A binder for this site on the DUF4440 domain-containing protein of Mammaliicoccus sciuri faces a mixed surface, where aromatic and aliphatic side chains lie among charged groups on strands, loops and a helix. Burying nonpolar surface is generally favorable, but polar groups stripped of water need new partners, and the shapes must fit.

The target sequence is: MDASNRKDKSFILNLLDEDFKEIGKSGRMIYKRDIEEGTLHTFDYEISDFIVEKIQKGIVLTTYELINKTDHITTKRSTLWIRKQSEWKMRFHQGTTVKK

The starting nanobody (VHH) is: QVQLQESGGGLVQAGGSLRLSCTTSGFTEIIDLVSWFRQAPGEEREFVGAIRRSSGSTDYADSVKGRFTISRDNAKNTFYLQMNSLKTEDTAVYYCAALFPGFFNIPNPNLYPYWGQGTQVTVSS

Predicted starting complex, target first:
């Protein structure tokens, strides 16, 4: 059951809104097309402090802390979700590294 | 936020059947993945199976495949674990857990922010 070996790319792309964007660690913008062309990796993660805020019908903000157990880096994450045609799609994502 | 409540646990003889329920309430609109875990005394929580609300797709641990079935009732915000052909090694506290849409390592219990309080299943010989 190694989740990293599933056909993750197709599933993740379906989860992203067509206008999805992410601000990466370096400050660069990452768009859906960049994910289509890139390589996906799955790590051993731990999630804590998960908070859901309903901004309005069909728009949700989630925030959480994510620990990558492989490299021991902790980040705080935010994801903006929008609902389209009975499905929730990621519209925006950003992680910020927690300084120890 | 999101609350989960299990019910339907109890004592059953080996070979028997039992159906567990997991009722979700609160802000359930963005729950996509509902999973069942179990924990025997002195053991870590073990993944049993999962269902996605969005697609109805299910996945099961090898130890229960073919014997357990997960289903949902959208109108009641309730998920079911039908357990058939029960064995003594199925004895455990059963938990439901919920996760938002995403692509994570589903069997990892540390990814789930919401958990029920558990219901005891005891299978006697």
């Amino acid at each position: 059951m190694d989740a990293s070996n599933r056909k993750d790319k197709s599933f993740i792309l379906n989860l992203l809104d067509e206008d999805f964007k992410e601000i990466g660690k370096s400050g660069r913008m990452i768009y859906k097309r960049d994910i289509e062309e890139g390589t996906l990796h799955t790590f051993d993660y731990e999630i804590s402090d998960f908070i859901v805020e309903k901004i309005q019908k069909g728009i949700v903000l989630t925030t959480y802390e994510l620990i990558n157990k492989t490299d021991h880096i902790t980040t705080k994450r935010s994801t903006l979700w929008i609902r389209k045609q009975s499905e929730w799609k990621m519209r925006f994502h950003q992680g910020t590294t927690v300084k120890k | 936020q999101v609350q989960l409540q299990e019910s339907g646990g109890g004592l059953v003889q080996a070979g028997g059947s039992l159906r567990l329920s997991c009722t979700t309430s609160g802000f359930t609109e963005i729950i996509d993945l509902v999973s069942w875990f179990r924990q025997a005394p002195g053991e870590e929580r073990e993944f049993v199976g999962a269902i996605r609300r969005s697609s109805g797709s299910t996945d099961y641990a090898d130890s229960v495949k073919g014997r357990f079935t997960i289903s949902r009732d959208n109108a009641k915000n309730t998920f079911y674990l039908q357990m058939n052909s029960l064995k003594t090694e199925d004895t455990a506290v059963y938990y439901c857990a919920a996760l938002f849409p995403g692509f994570f390592n589903i069997p990892n219990p540390n990814l789930y922010p919401y958990w029920g309080q558990g219901t005891q299943v005891t299978v006697s010989s």

All structures and binding effects here come from calculation rather than experiment. Numbering runs sequentially along each chain, without an antibody scheme. Each trial mutates the reference, the best nanobody so far, and is compared with it.

## Trial 1: F100I and N110G

The starting nanobody has no reliably modelled pose, so the contacts of its CDR3 residues F100 and N110 are unknown. What do F100I and N110G do?

The pair is predicted to strengthen binding and gives the new reference. I100 rests on target F50 and W81, and G110 forms a backbone-to-backbone hydrogen bond with target I47. Glycine's flexibility may help the loop meet that strand, though neither mutation is tested alone.

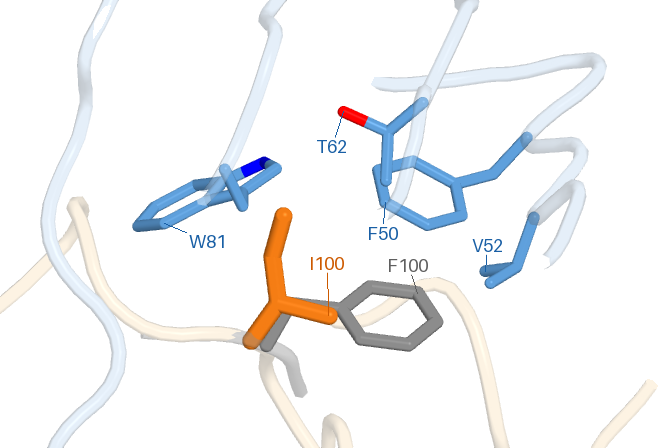
F100I is shown with the old side chain gray, the new one orange, and target F50, V52, T62 and W81 blue. The close-ups each come from a single predicted structure, whose polar contacts are dashed; the text follows the consensus of the predictions, so the two can differ.

## Trial 2: S55D

S55 in CDR2 makes no lasting contact with the target. Can S55D matter?

The calculation favors it, and it is carried forward. D55 has no steady partner either, and the binder loses contacts with target D44, I47 and W81. The contacts do not explain the gain.

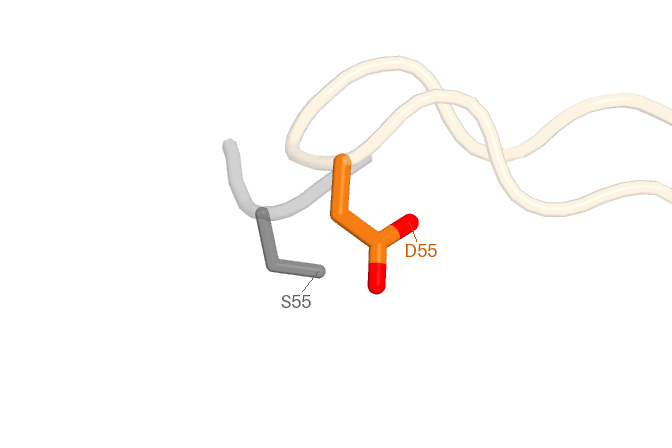
S55D is shown with no target residue near enough to draw.

## Trial 3: F27V, L33V and I100F

In CDR1, F27 lies against target V52 and V60, while L33 has no steady partner. I100 touches target F50. How do F27V, L33V and I100F fare together?

They are predicted to strengthen binding greatly, and all enter the reference. V27 meets target V52 and K54, F100 spans target F50 and V52, and V33 remains unengaged. Binder Q1 gains a backbone hydrogen bond with target V52, and binder I30 reaches target V60 and W81. A smaller residue at 27 may let its neighbors settle closer, but the credit cannot be divided here.

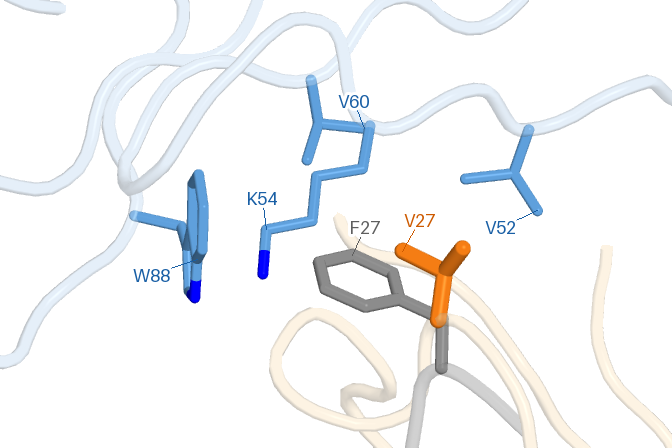
F27V appears beside target V52, K54, V60 and W88.

## Trial 4: F103W, G110P and L111T

In CDR3, F103 contacts target I47, F50 and Y64, G110 bonds to target I47, and L111 covers target Y45 and E46. What follows from F103W, G110P and L111T?

The set is strongly disfavored by the calculation, so the reference stands. The pose shifts: W103 loses target F50, T111 loses target E46, and binder P113 leaves target I47. P110 keeps the backbone bond, so disturbed packing seems the likelier cause.

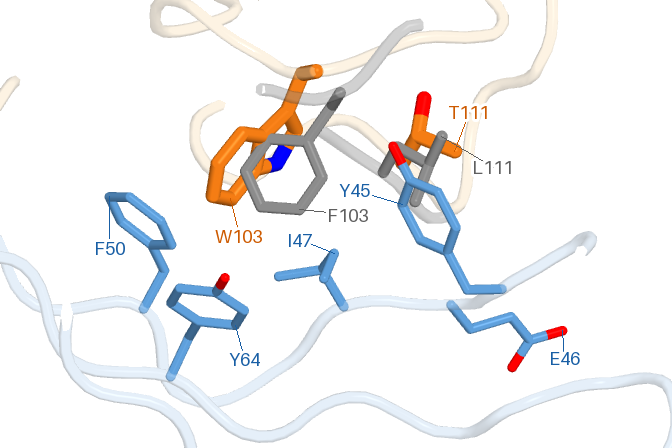
F103W and L111T are drawn with target Y45, E46, I47, F50 and Y64.

## Trial 5: L111W

L111 sits against target Y45 and E46. What does the larger side chain of L111W do?

It is predicted to weaken binding sharply and is dropped. W111 retains only target Y45, and binder N108 loses its hydrogen bond to that residue's backbone. The indole is probably too bulky for the loop to lie snugly along the strand.

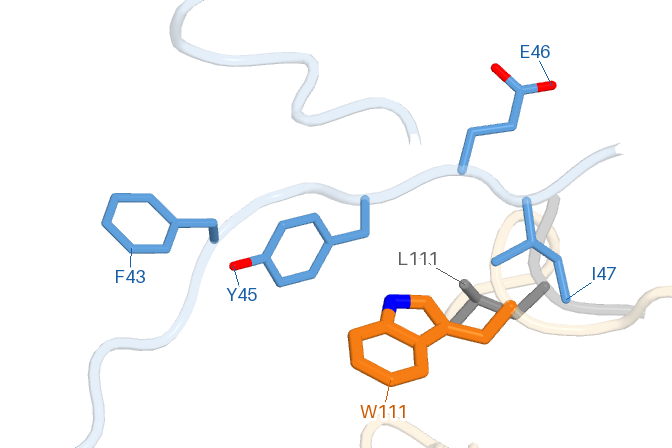
L111W is shown near target F43, Y45, E46 and I47.

## Trial 6: F103K and L111F

F103 lies among target I47, F50 and Y64, and L111 against target Y45 and E46. What happens with F103K and L111F?

This pair is predicted to be very harmful and is not kept. K103 turns to target D8, F11 and I12, forming a salt bridge with the aspartate, while F111 touches only target Y45. The new charge pair apparently cannot repay the lost packing.

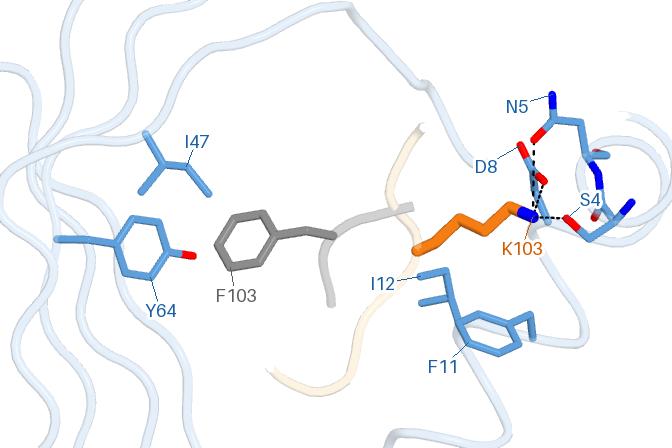
F103K appears with target S4, N5, D8, F11, I12, I47 and Y64.

## Trial 7: V27F, F104T and G110N

V27 touches target V52 and K54, F104 in CDR3 rests on target helix residues F11 and I12, and G110 bonds to target I47. How do V27F, F104T and G110N compare?

The calculation disfavors them, leaving the reference unchanged. Each new residue keeps the old partners, but binder Q1 loses its bond to target V52, and binder F103 and L111 lose target F50 and E46, respectively. The cost may therefore fall on neighboring positions.

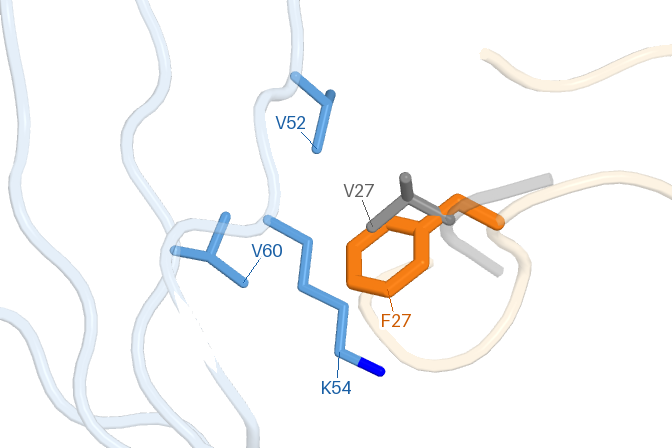
V27F is drawn beside target V52, K54 and V60.

## Trial 8: E29Q

E29 in CDR1 forms a salt bridge with target K54 and meets target W88 through packing and a backbone hydrogen bond. What does neutralizing it with E29Q do?

The mutation is predicted to weaken binding, so E29 stays. Q29 keeps the backbone bond and adds a hydrogen bond to target R83, but loses the salt bridge and the packing. Since the two side chains are similar in size, charge probably makes the difference.

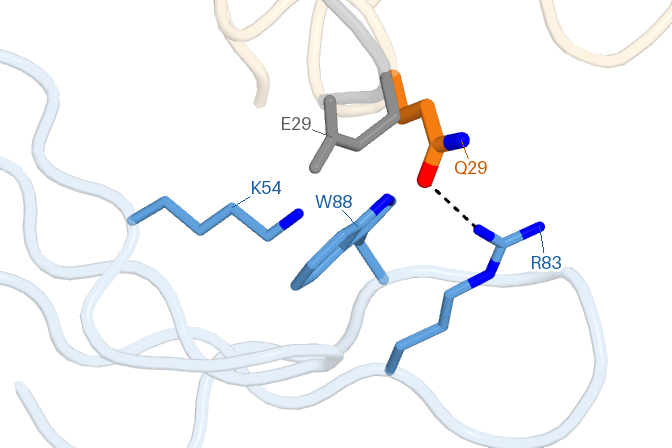
E29Q is shown with target K54, R83 and W88.

## Trial 9: V27F

V27 contacts target V52 and K54. What does V27F do by itself?

It is predicted to be harmful, and valine remains. F27 adds target V60, but binder Q1 loses its bond to target V52 and binder Y114 stops packing there. The ring seems to gain its own contact by crowding out others.

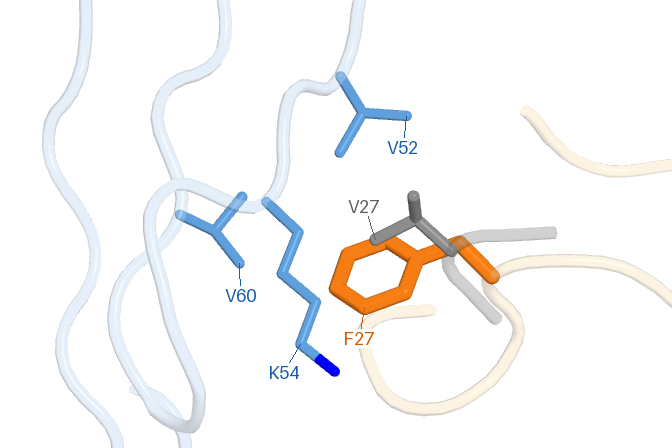
V27F appears against target V52, K54 and V60.

## Trial 10: I30L, F100V and F104Q

I30 in CDR1 nestles among target V60, W81 and W88. F100 covers target F50 and V52, and F104 covers target F11 and I12. How do I30L, F100V and F104Q fare?

They are predicted to weaken binding greatly and are discarded. L30 keeps the same partners, V100 loses target V52, and Q104 trades target I12 for contact with target D8, including a hydrogen bond. Removing the aromatic rings is a plausible cause, though it is not isolated.

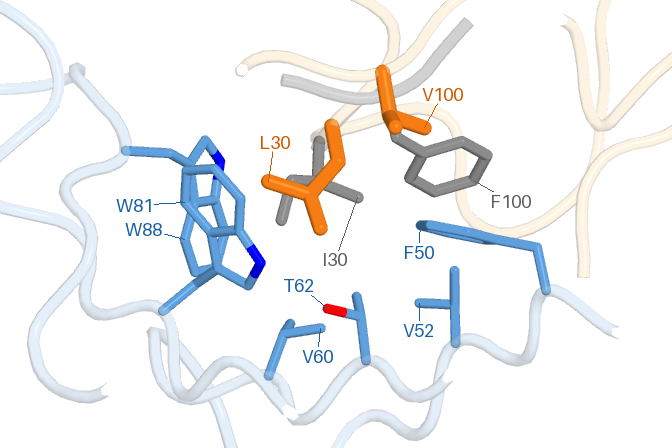
I30L and F100V are shown with target F50, V52, V60, T62, W81 and W88.

## Trial 11: I30V, F100G and Y114N

I30 touches target V60, W81 and W88. F100 and Y114 in CDR3 both cover target F50 and V52, with the tyrosine also bonding to the backbone of target F50. What comes of I30V, F100G and Y114N?

The calculation strongly disfavors this variant, and the reference holds. No dependable pose emerges, so new contacts cannot be assigned. Shrinking all three side chains probably removes too much nonpolar surface.

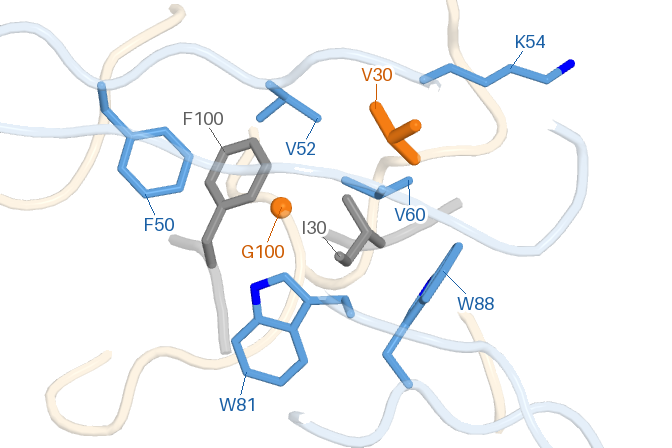
I30V and F100G are drawn with target F50, V52, K54, V60, W81 and W88.

## Trial 12: R53I and Y114F

R53 in CDR2 has no stable partner, while Y114 lies on target F50 and V52 and bonds to the former's backbone. What is the effect of R53I with Y114F?

Together they are predicted to be very harmful, and neither is kept. F114 preserves the packing but lacks the hydrogen bond, and binder F103 loses target F50 and Y64. The hydroxyl may help position CDR3, although the still unengaged I53 could act indirectly.

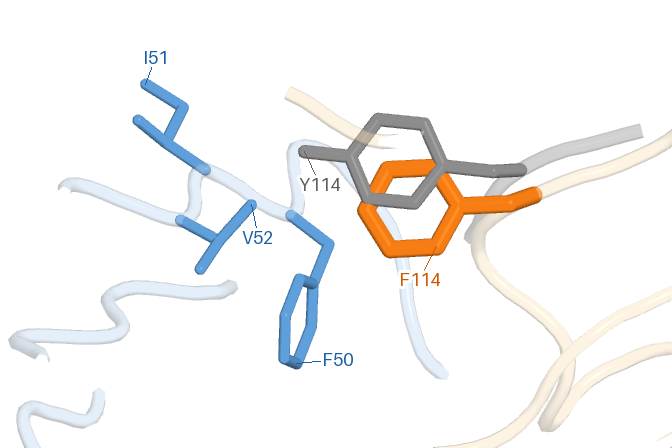
Y114F appears beside target F50, I51 and V52.

## Trial 13: F100I, G110R and L111F

F100 contacts target F50 and V52, G110 bonds to target I47, and L111 touches target Y45 and E46. What do F100I, G110R and L111F bring?

The combination is heavily disfavored by the calculation and is set aside. R110 forms a salt bridge with target D44, but sits near the like-charged target K69 and loses the backbone bond. The pose shifts, with I100 losing target V52 and F111 losing target E46. Again, a salt bridge seems a poor exchange for fit.

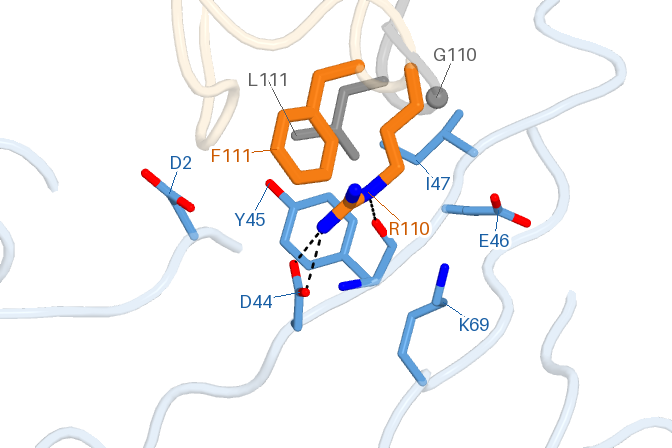
G110R and L111F are shown with target D2, D44, Y45, E46, I47 and K69.

## Trial 14: G110I

G110 meets target I47 backbone to backbone. What happens when G110I adds a side chain?

It is predicted to weaken binding severely, so glycine stays. I110 touches target E46, but the backbone bond disappears, as does the bond from binder N108 to target Y45. The branched side chain probably holds the loop away from the strand.

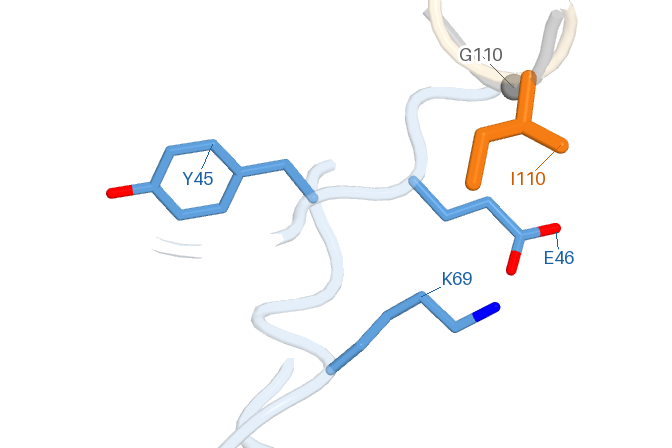
G110I is drawn near target Y45, E46 and K69.

## Trial 15: R52G

R52 in CDR2 only grazes target F11. What does removing its side chain with R52G do?

The mutation is predicted to be helpful and joins the reference. G52 merely brushes target M1, but binder D32 gains a salt bridge with target R6, and binder V33 and S57 now contact target M1. Removing a long, positive side chain may make room for the target's N-terminal segment.

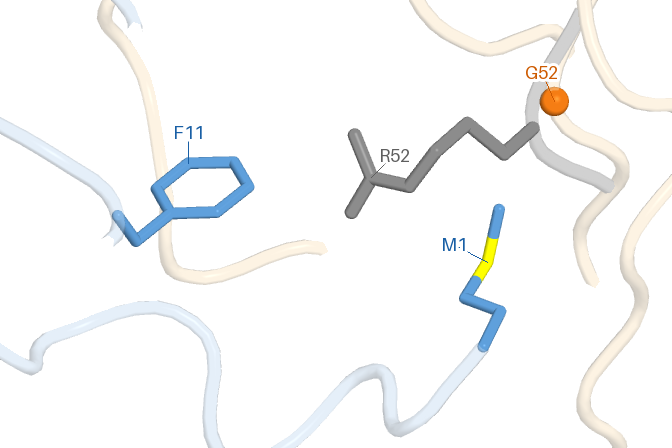
R52G appears with target M1 and F11.

## Trial 16: T58M

T58 in CDR2 makes only glancing contact with target M1. Does T58M change anything?

It is predicted to be harmless but of no clear benefit, so the reference keeps threonine. M58 finds no steady partner. Binder D59 loses contacts with target M1 and A3 but also escapes the like charge of target D2, and these effects may cancel.

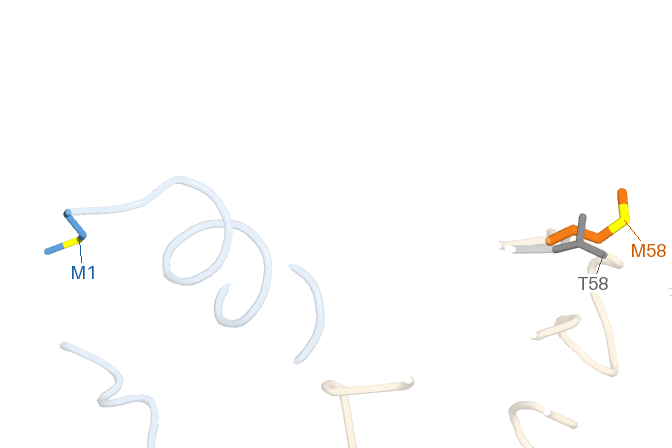
T58M is shown beside target M1.

## Trial 17: D59S, F104W and P113R

D59 in CDR2 touches target M1 and A3, near target D2. In CDR3, F104 now lies among target R6, F11, I12 and L15, and P113 on target I47 and F50. How do D59S, F104W and P113R fare?

The calculation strongly disfavors them, and none is retained. W104 leaves the helix residues for target K7, T42 and F43, while keeping target R6. S59 scarcely reaches target M1, and R113 adds target S48. Lost helix packing may contribute, as may the loss of proline's rigidity.

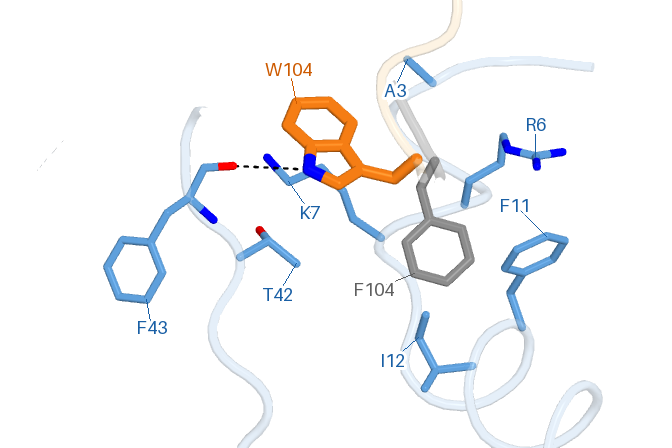
F104W is drawn with target A3, R6, K7, F11, I12, T42 and F43.

## Trial 18: V27F

V27 still rests on target V52 and K54. How does V27F behave with R52G in place?

It is again predicted to weaken binding and is dropped. F27 contacts target V52, V60 and W88, but binder Q1 loses its backbone bond, binder E29 its salt bridge, and binder I30 its contact with target W81. Crowding remains the likely reason.

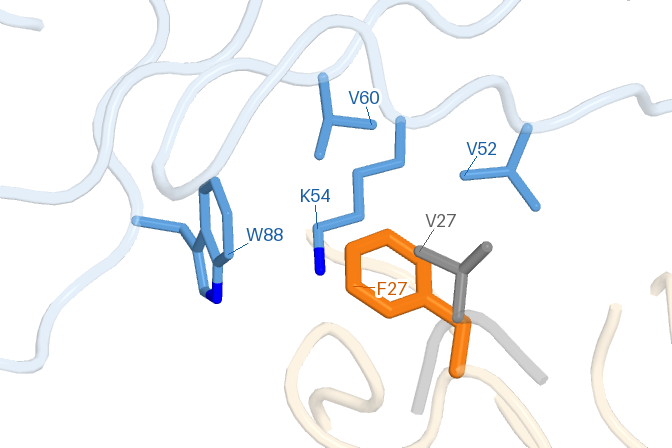
V27F appears among target V52, K54, V60 and W88.

## Trial 19: L99Q and N108I

In CDR3, L99 lightly touches target R6, and N108 bonds to the backbone of target Y45. What results from L99Q and N108I?

The pair is predicted to be very harmful, and the reference stands. Q99 has no steady partner, and I108 only skims target Y45. Isoleucine's side chain cannot form the hydrogen bond, which may explain the result, although Q99 could also alter the loop.

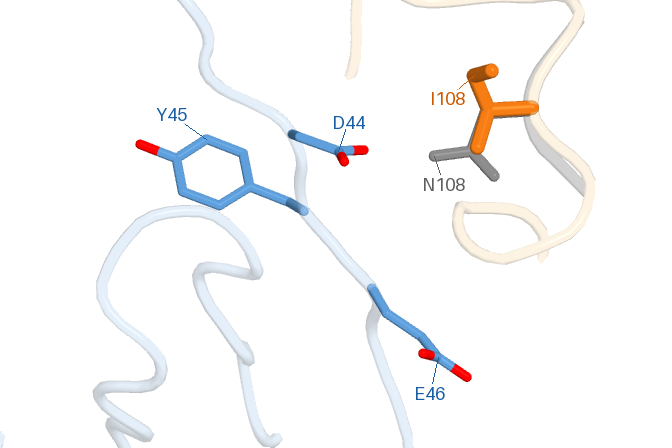
N108I is shown beside target D44, Y45 and E46.

## The resulting design

The best design is the reference from trial 15, which the calculation strongly favors over the start and models with a confident interface. It carries F27V, L33V, R52G, S55D and N110G.

Its sequence is: QVQLQESGGGLVQAGGSLRLSCTTSGVTEIIDVVSWFRQAPGEEREFVGAIGRSDGSTDYADSVKGRFTISRDNAKNTFYLQMNSLKTEDTAVYYCAALFPGFFNIPNPGLYPYWGQGTQVTVSS

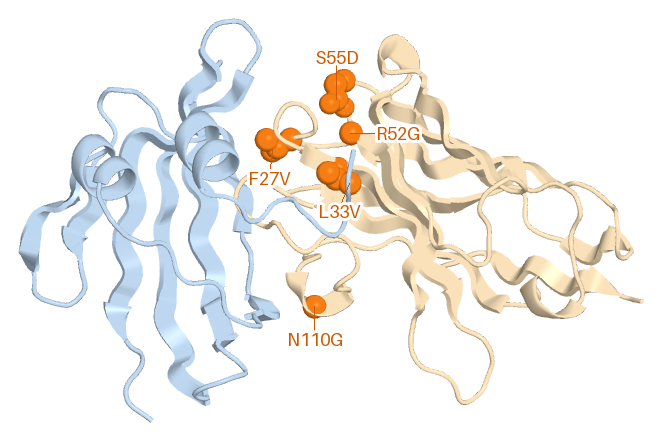
The whole complex is shown with the target pale blue, the binder pale orange, and side chains that differ from the start as orange spheres.

The predictions favor a CDR3 that combines close nonpolar packing with hydrogen bonds to the target's backbone. Phenylalanine suits binder positions 100 and 103, around target F50, and position 104, against the target helix, although the evidence comes from combined mutations. Along the target strands, the preferred binder residues are asparagine at 108, glycine at 110, leucine at 111 and tyrosine at 114.

In CDR1, they favor a compact valine at 27, a negative charge at 29 facing target K54, and an aliphatic residue at 30. In CDR2, glycine is preferred to arginine at 52, and aspartate to serine at 55 for reasons the contacts do not reveal.

The predictions argue against bulky residues at binder positions 27 and 110, rings at 111, and stripping away the aromatic side chains of CDR3. Against this target, an added contact or salt bridge tends to be disfavored when it comes at the expense of existing packing and backbone hydrogen bonds.